# Designing a minibinder against a HIT family protein

The most distinctive residue of this site is the central histidine of the triad that gives the HIT family its name. The target is a HIT family protein from the PVC group, possibly one domain of it, and the binder is a helical miniprotein of 82 residues. All structures and effects on binding described here are predicted by computation, and none has been measured.

Target sequence: MTSCIFCRIISGGLGAARIGENDLALAFLDIRPVNRGHVLVVPRRHVSSFGDLGAEESVAVFQLIREVTSALKAELPGCEGITLSAADGEAAGQEVPHAHFHVIPRSSGDDFGWRRFGTPESSETLEATASLLRHSMIS

Starting binder: GKSRFMIAHERMLRLMNQYDEAVANGDSEERLEELKRQMRAVIAEMKRIADEFEANQGYRPPVAMMDMNTATELMEAWLNQQ

Backbone model:
């Protein structure tokens, strides 16, 4: 989508604090970060689902995520860890329909996190679920 | 079903496209300012939706809050440069 706000950043039609890029991906600081140094890594191609990234795009995006992670840990005072997060679809909370990955610097007591946690599942349920998923797995 | 935020977000994207076309076509300053007024109203609506979501946070992934805030701030920043 040509009017997509991330596409405008990618094309240079909207300024952003870019921190890195490669042939297929771009990294820039989130204008309203969870914590200082919160980075967005995006594919250059406009695609809404990260499940639709090609193999080369997937490698390029993850290579950039790794570089950003290293840079945050090396350079950002108070960075004790990283949360990598992505959502695919509205039900998961995706509100910008261009695949993007949040690389979020973390520190003890920063109050970011999940409200609800899961509980253990039985071995029977786990195997039933795994069998279903294997129908679509290539690897 | 699209969320209220996604509906407003898509309306904003359509207005942004209309603005770009109006600029390319050399449309009057009055037309451009009308489009800006409409875009400002949609941004205000997006802010209200984001504020309601934050105020009534239940079991929802934090990514929705991040996306709402980031999209709204970026669209406002873009509009302010026009």
């Amino acid at each position: 989508m040509t009017s997509c706000i991330f596409c405008r950043i990618i094309s240079g039609g909207l300024g952003a604090a870019r921190i890195g890029e490669n042939d297929l991906a771009l990294a820039f600081l989130d204008i309203r970060p969870v914590n200082r140094g919160h980075v967005l890594v995006v594919p250059r191609r406009h695609v809404s689902s990260f499940g639709d990234l090609g193999a080369e795009e997937s490698v390029a995006v993850f290579q950039l995520i790794r570089e950003v992670t290293s840079a945050l840990k090396a350079e950002l005072p108070g960075c004790e860890g990283i949360t990598l997060s992505a959502a695919d679809g509205e039900a998961a909370g995706q509100e910008v329909p261009h695949a993007h990955f949040h690389v979020i610097p973390r520190s003890s007591g920063d109050d970011f996190g999940w409200r609800r946690f899961g509980t253990p599942e039985s071995s029977e349920t786990l195997e039933a679920t795994a069998s279903l998923l294997r129908h679509s797995m290539i690897s | 079903g699209k969320s209220r935020f996604m509906i407003a977000h898509e309306r904003m994207l359509r207005l942004m496209n209309q603005y770009d076309e109006a600029v390319a076509n050399g449309d009057s300053e009055e037309r451009l300012e009308e489009l800006k007024r409409q875009m400002r109203a949609v941004i205000a609506e997006m802010k209200r939706i984001a504020d309601e979501f934050e105020a009534n946070q239940g079991y929802r992934p934090p990514v929705a809050m991040m996306d709402m805030n980031t999209a709204t701030e970026l669209m406002e920043a873009w509009l302010n440069q026009q």

Target residues are always labelled as such; all others belong to the binder. In the starting model, Asp67 in helix 3 hydrogen bonds to that central histidine, target His100, and to target His102. Helix 1 runs from target Glu95 toward target Arg8. Each design is made from the current lead, the best so far, and compared with it.

## 1. Tyr59Leu + Met75Asp + Ala77Arg

This design ranks lower than the starting binder, which remains the lead. Tyr59 in helix 2 lies against target Arg115, while in helix 3 Met75 covers target Ile5 and Ala77 grazes target Leu14 and Ile31. The variant cannot be placed with confidence. Two new charges beside hydrophobic surface are a plausible cause, but the three effects cannot be separated.

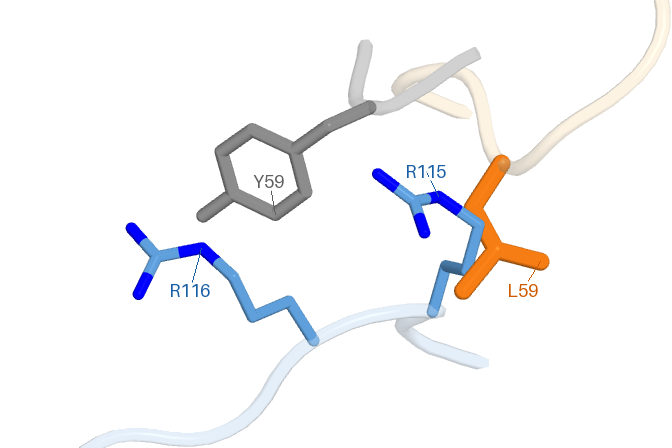
Tyr59Leu near target Arg115 and Arg116, with the variant laid onto the earlier pose, the old side chain gray, the new one orange and target residues blue. Only one of the repeated predictions is pictured each time, with dashes for its possible hydrogen bonds; some don't hold up in repeat predictions, and the text doesn't count them.

## 2. Met6Gln

The ranking is essentially unchanged, and the substitution is not kept. Met6 in helix 1 touches target Glu90, Glu95 and Pro97. Of these, glutamine retains only target Glu95, but adds a hydrogen bond to the backbone of target Gln94. Elsewhere, a few contacts form and Glu73 loses its salt bridge to target Arg32. Gains and losses appear to cancel.

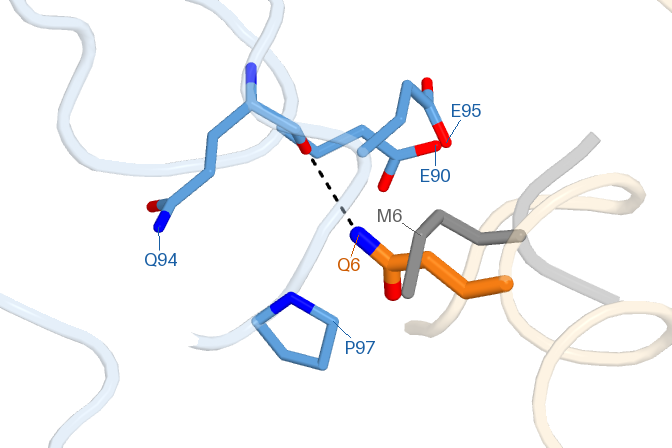
Met6Gln with target Glu90, Gln94, Glu95 and Pro97.

## 3. Asp27Glu + Met75Phe

The pair is expected to help, and both substitutions enter the lead. Loop position 27 has no lasting target contact with either acid. Phe75 rests against target Ile5, as methionine did, and His9 now reaches that residue too. A rigid ring may cover the isoleucine better than a flexible chain, although neither substitution is tested alone.

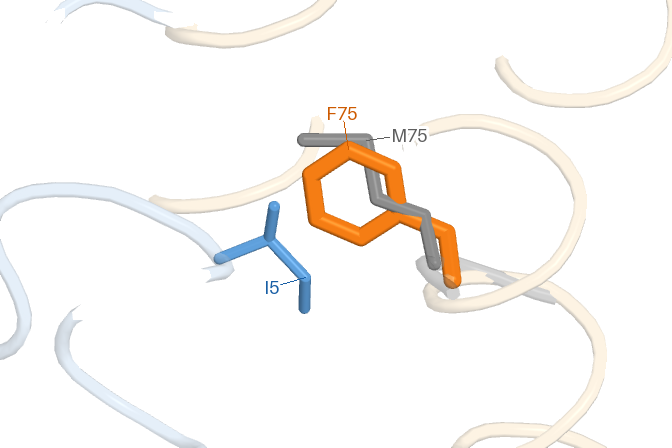
Met75Phe beside target Ile5.

## 4. Leu74Arg

By the score, this design is far inferior, and it is discarded. Leu74 in helix 3 sits in a hydrophobic pocket formed by target Ile5, Phe6, Ile9, Leu14 and Ile31. With arginine, no reliable pose emerges. The likely reason is that these side chains offer nothing to compensate a buried charge for the water it loses.

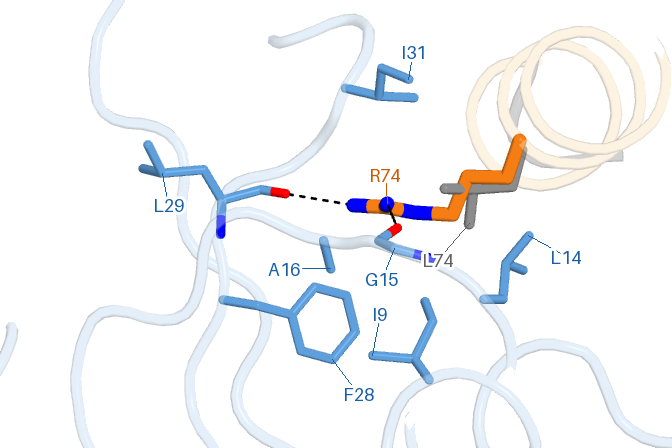
Leu74Arg among target Ile9, Leu14, Gly15, Ala16, Phe28, Leu29 and Ile31.

## 5. Val63Ala

Alanine ranks higher and becomes part of the lead. Val63, near the start of helix 3, touches target Ala87. Ala63 meets target Gly93 instead, as does Pro61, while Met66 loses target Ile104. Removing a side chain that branches close to the backbone may let this segment settle against the target loop; alanine also suits a helix better than valine.

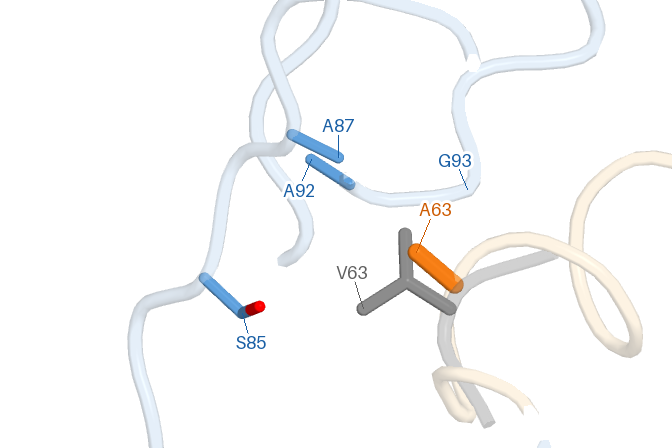
Val63Ala with target Ser85, Ala87, Ala92 and Gly93.

## 6. Lys2Tyr + Tyr59Gly + Ala64Val

The combination ranks far lower and is dropped. In the lead, Lys2 only brushes target Glu90, Tyr59 contacts target Arg115, and Ala64 lies against target Gly93, joined to it by a hydrogen bond between backbones. The variant's placement is uncertain. Valine's branching could obstruct that close approach, and glycine could loosen helix 2, but neither explanation is isolated.

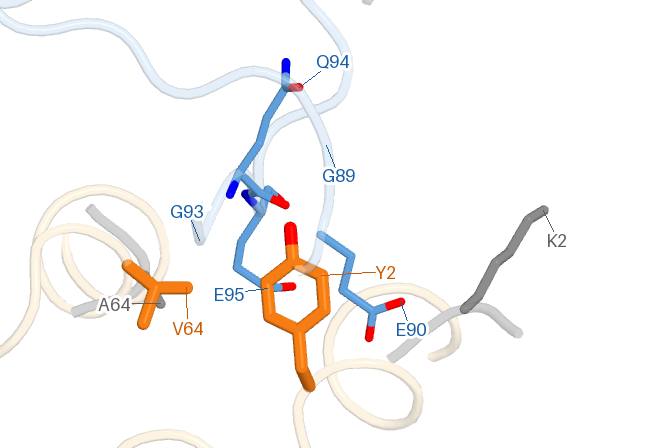
Lys2Tyr and Ala64Val near target Gly89, Glu90, Gly93, Gln94 and Glu95, with the variant laid onto the earlier pose.

## 7. Met66Phe + Asn69Tyr + Phe75Tyr

These substitutions are expected to hurt greatly, so the lead stands. All three lie in helix 3, where Met66 fits among target Val34, His102 and Phe112, Asn69 touches target Arg32, and Phe75 covers target Ile5. No dependable complex is predicted. A ring may be too rigid for the methionine's recess, though either tyrosine could also be responsible.

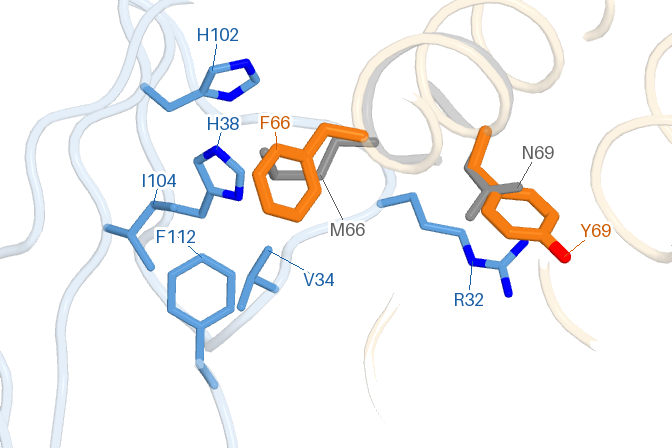
Met66Phe and Asn69Tyr with target Arg32, Val34, His38, His102, Ile104 and Phe112.

## 8. Gly1Phe + Ser3Asn + Met66Gly

The result is far inferior to the lead and is set aside. Gly1 hardly reaches target Glu90, but Ser3 hydrogen bonds to it through the backbone and also bonds to target Glu95. The variant has no trustworthy pose. Glycine at 66 would empty the recess beside target Val34 and weaken helix 3, a reasonable explanation that the two N-terminal changes leave unproven.

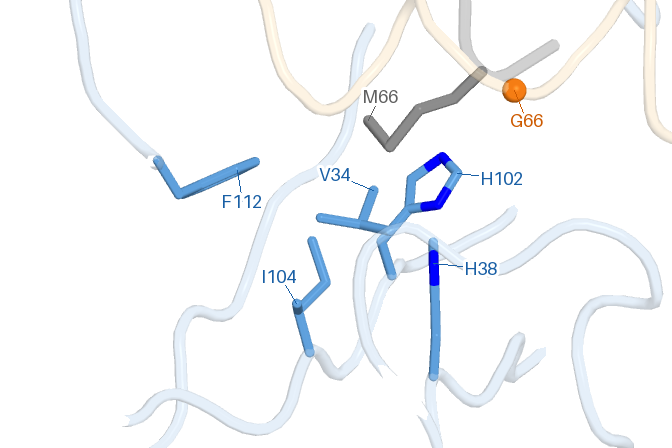
Met66Gly with target Val34, His38, His102, Ile104 and Phe112.

## 9. Lys2Tyr + Ser3Arg + Asn69Leu

This design ranks far below the lead and is not adopted. Tyr2 gains contact with target Gly93 and Glu95, and Leu69 touches target Arg32 as asparagine did. Arg3 loses both of serine's hydrogen bonds and only skims target Glu90, while Pro61 leaves target Gly93. The lost bonds may contribute, since the new positive charge finds no salt bridge to replace them.

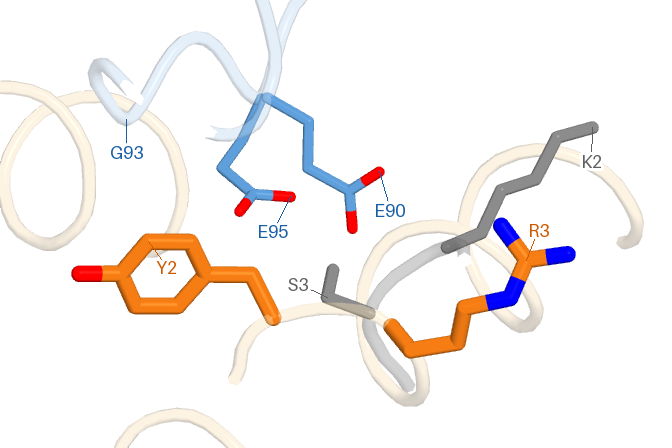
Lys2Tyr and Ser3Arg near target Glu90, Gly93 and Glu95, with the old binder laid onto the new pose.

## 10. Ser3Lys + Tyr59Glu

The pair is expected to hurt, and neither substitution is retained. Lysine likewise gives up serine's hydrogen bonds to target Glu90 and Glu95, and Glu59 keeps only a marginal contact with target Arg115. Both introduce a charge opposite to that of a nearby target residue, yet neither forms a salt bridge. Complementary charge seems insufficient without suitable geometry.

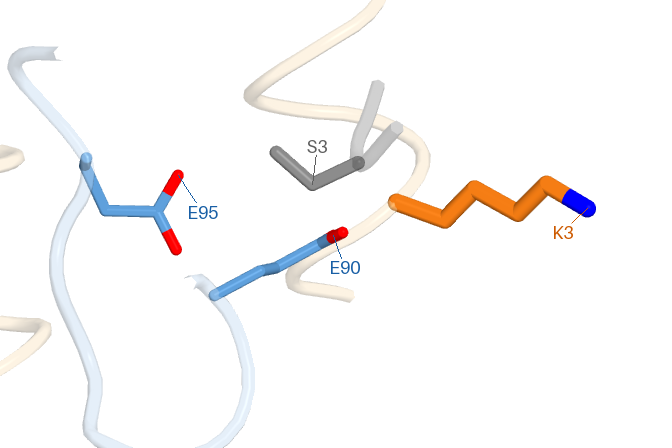
Ser3Lys with target Glu90 and Glu95.

## 11. Asn17His + Asp20Ile + Gln57Trp

By the score this design is inferior, leaving the lead unchanged. In helix 1, Asn17 touches target Met1 and Asp20 forms a salt bridge with target Arg8. Their replacements scarcely meet that arginine, and Trp57 in helix 2 stays as marginal to target Arg115 as glutamine was. The lost salt bridge is the most evident candidate for the decline.

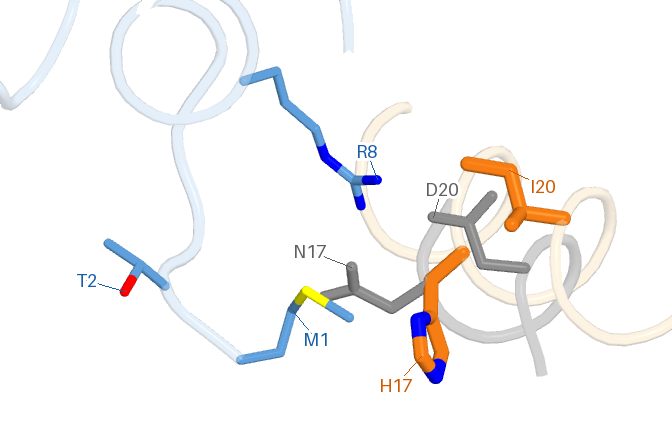
Asn17His and Asp20Ile with target Met1, Thr2 and Arg8.

## 12. Ala63His + Ala64Tyr + Leu74Phe

This design ranks higher, and all three substitutions carry forward. His63 keeps target Gly93, reaches target Ala87 and Trp114, and hydrogen bonds to target Ser85. There is evidently room here, so valine's drawback was probably shape rather than size. Tyr64 preserves the backbone bond to target Gly93 and adds a hydrogen bond to the backbone of target Glu90.

Phe74 loses target Phe6 but extends to target Ala16 and Phe28, apparently filling more of the hydrophobic pocket. Each substitution adds contacts, so none can claim the gain alone.

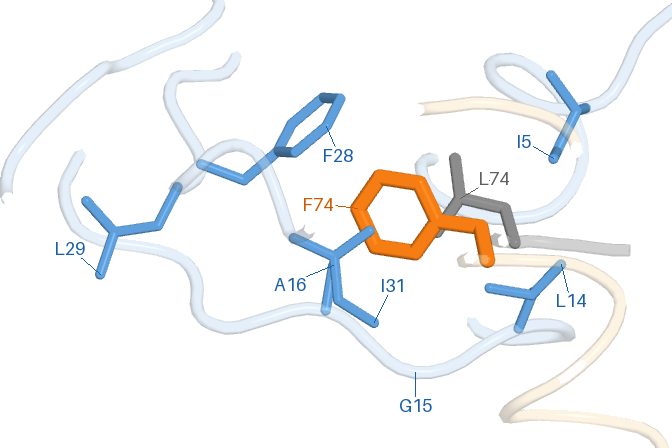
Leu74Phe among target Ile5, Leu14, Gly15, Ala16, Phe28, Leu29 and Ile31.

## 13. Pro61Asn + Asn69Gly

The new design is superior by the score and takes the lead. Pro61, in the loop before helix 3, merely touches target Ala92. Asparagine hydrogen bonds to that residue's backbone and to target Trp114, supplying polar groups that proline lacks. Gly69 largely releases target Arg32, and Tyr64 loses its backbone bond to target Gly93. The new bonds plausibly outweigh these losses, though glycine's share is unknown.

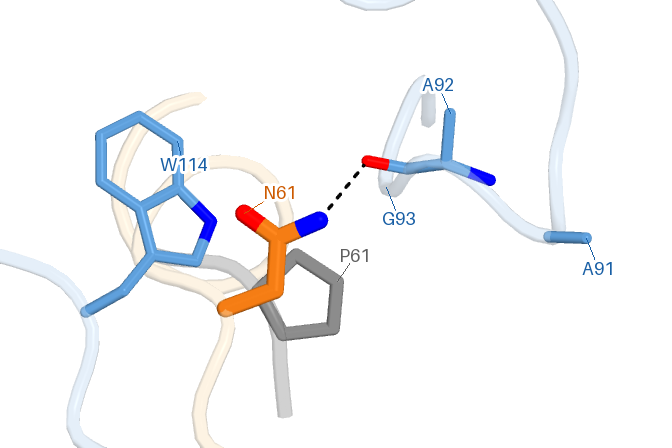
Pro61Asn with target Ala91, Ala92, Gly93 and Trp114.

## 14. Tyr59Asp + Asn61Gln + Tyr64Ala

Together these substitutions are expected to help, and they are kept. Tyr59 has by now no stable target contact, and aspartate only grazes target Arg115. The longer Gln61 exchanges asparagine's partners for the backbones of target Ala91 and Gly93. Returning to Ala64 sacrifices tyrosine's hydrogen bonds to target Glu90 and Ala91 but restores the backbone bond to target Gly93. Positions 61 and 64 may fit this loop better as a pair.

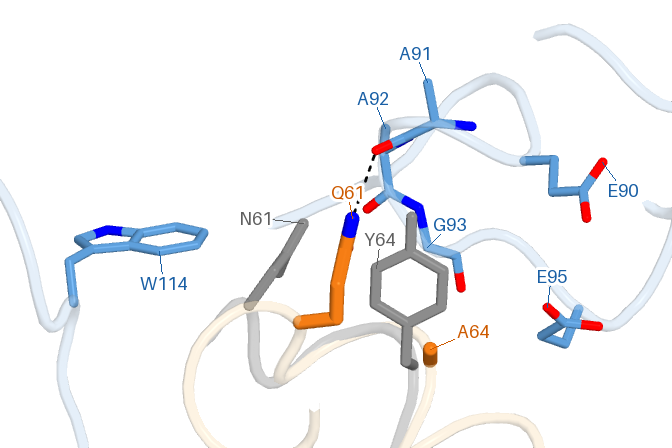
Tyr64Ala and Asn61Gln with target Glu90, Ala91, Ala92, Gly93, Glu95 and Trp114.

## 15. Gln61Pro

Restoring proline ranks lower, so glutamine stays. The hydrogen bonds to target Ala91 and Gly93 give way to simple contact with target Ala92. Because this substitution is made alone, it supports the inference that position 61 benefits from bonding to the target backbone.

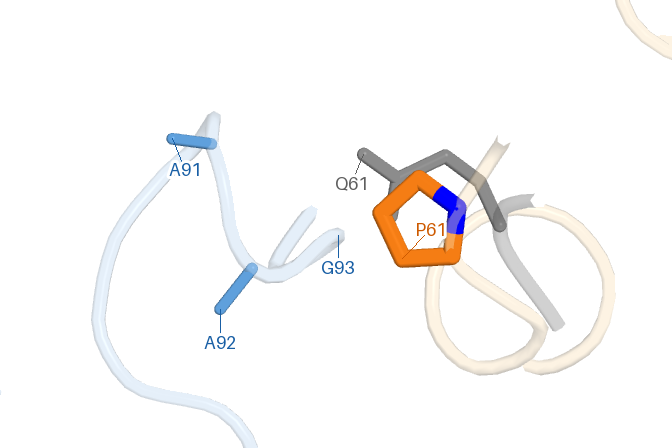
Gln61Pro with target Ala91, Ala92 and Gly93.

## 16. Glu73Val + Phe75Tyr

This pair is expected to hurt substantially and is rejected. Val73 in helix 3 keeps glutamate's contact with target Ile31 and adds target Arg32, while Tyr75 still covers target Ile5. His9 shifts from target Cys4 and Ile5 toward target Glu95 and Val96. These contacts do not explain so large a drop, although both designs containing Tyr75 fare badly.

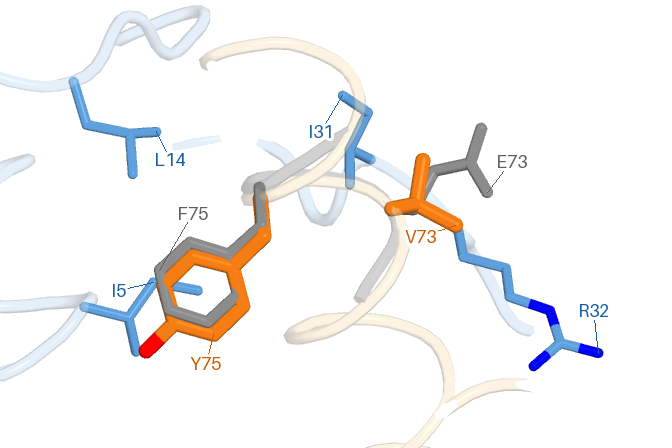
Glu73Val and Phe75Tyr with target Ile5, Leu14, Ile31 and Arg32.

## The best design and what the target favors

Design 14 is the overall best, ranking far above the starting binder with a confidently predicted interface. Its net substitutions are Asp27Glu + Tyr59Asp + Pro61Gln + Val63His + Asn69Gly + Leu74Phe + Met75Phe.

Final binder: GKSRFMIAHERMLRLMNQYDEAVANGESEERLEELKRQMRAVIAEMKRIADEFEANQGDRQPHAMMDMGTATEFFEAWLNQQ

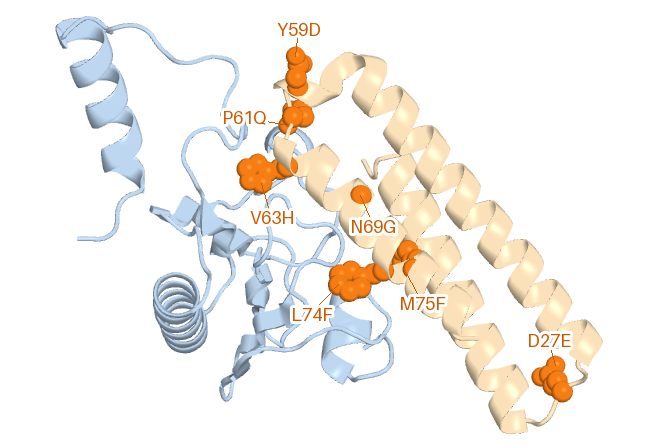
The whole final complex, with the target pale blue, the binder pale orange and side chains that differ from the start as orange spheres.

The predictions favor an interface carried mainly by helix 3 and the loop before it. Position 74 needs a hydrophobic side chain for the pocket around target Ile5, Ile9, Leu14 and Ile31, with phenylalanine in the best design. Phe75 covers target Ile5, and Met66 occupies the recess by target Val34. Asp67, which bonds to target His100 and the backbone of target Glu95 and Val96, persists throughout but is never varied.

Near target Ser85 to Gly93, the models favor hydrogen bonding: an amide at 61, histidine at 63, and a small residue at 64 that lets the backbones meet. At the edges, they favor keeping Ser3 for target Glu95 and Asp20 for target Arg8.

The clearest things to avoid are arginine at 74, proline at 61 and valine at 63, each tested alone. Combined substitutions also caution against phenylalanine or glycine at 66, aspartate or tyrosine at 75, valine at 64, and long basic side chains at 3.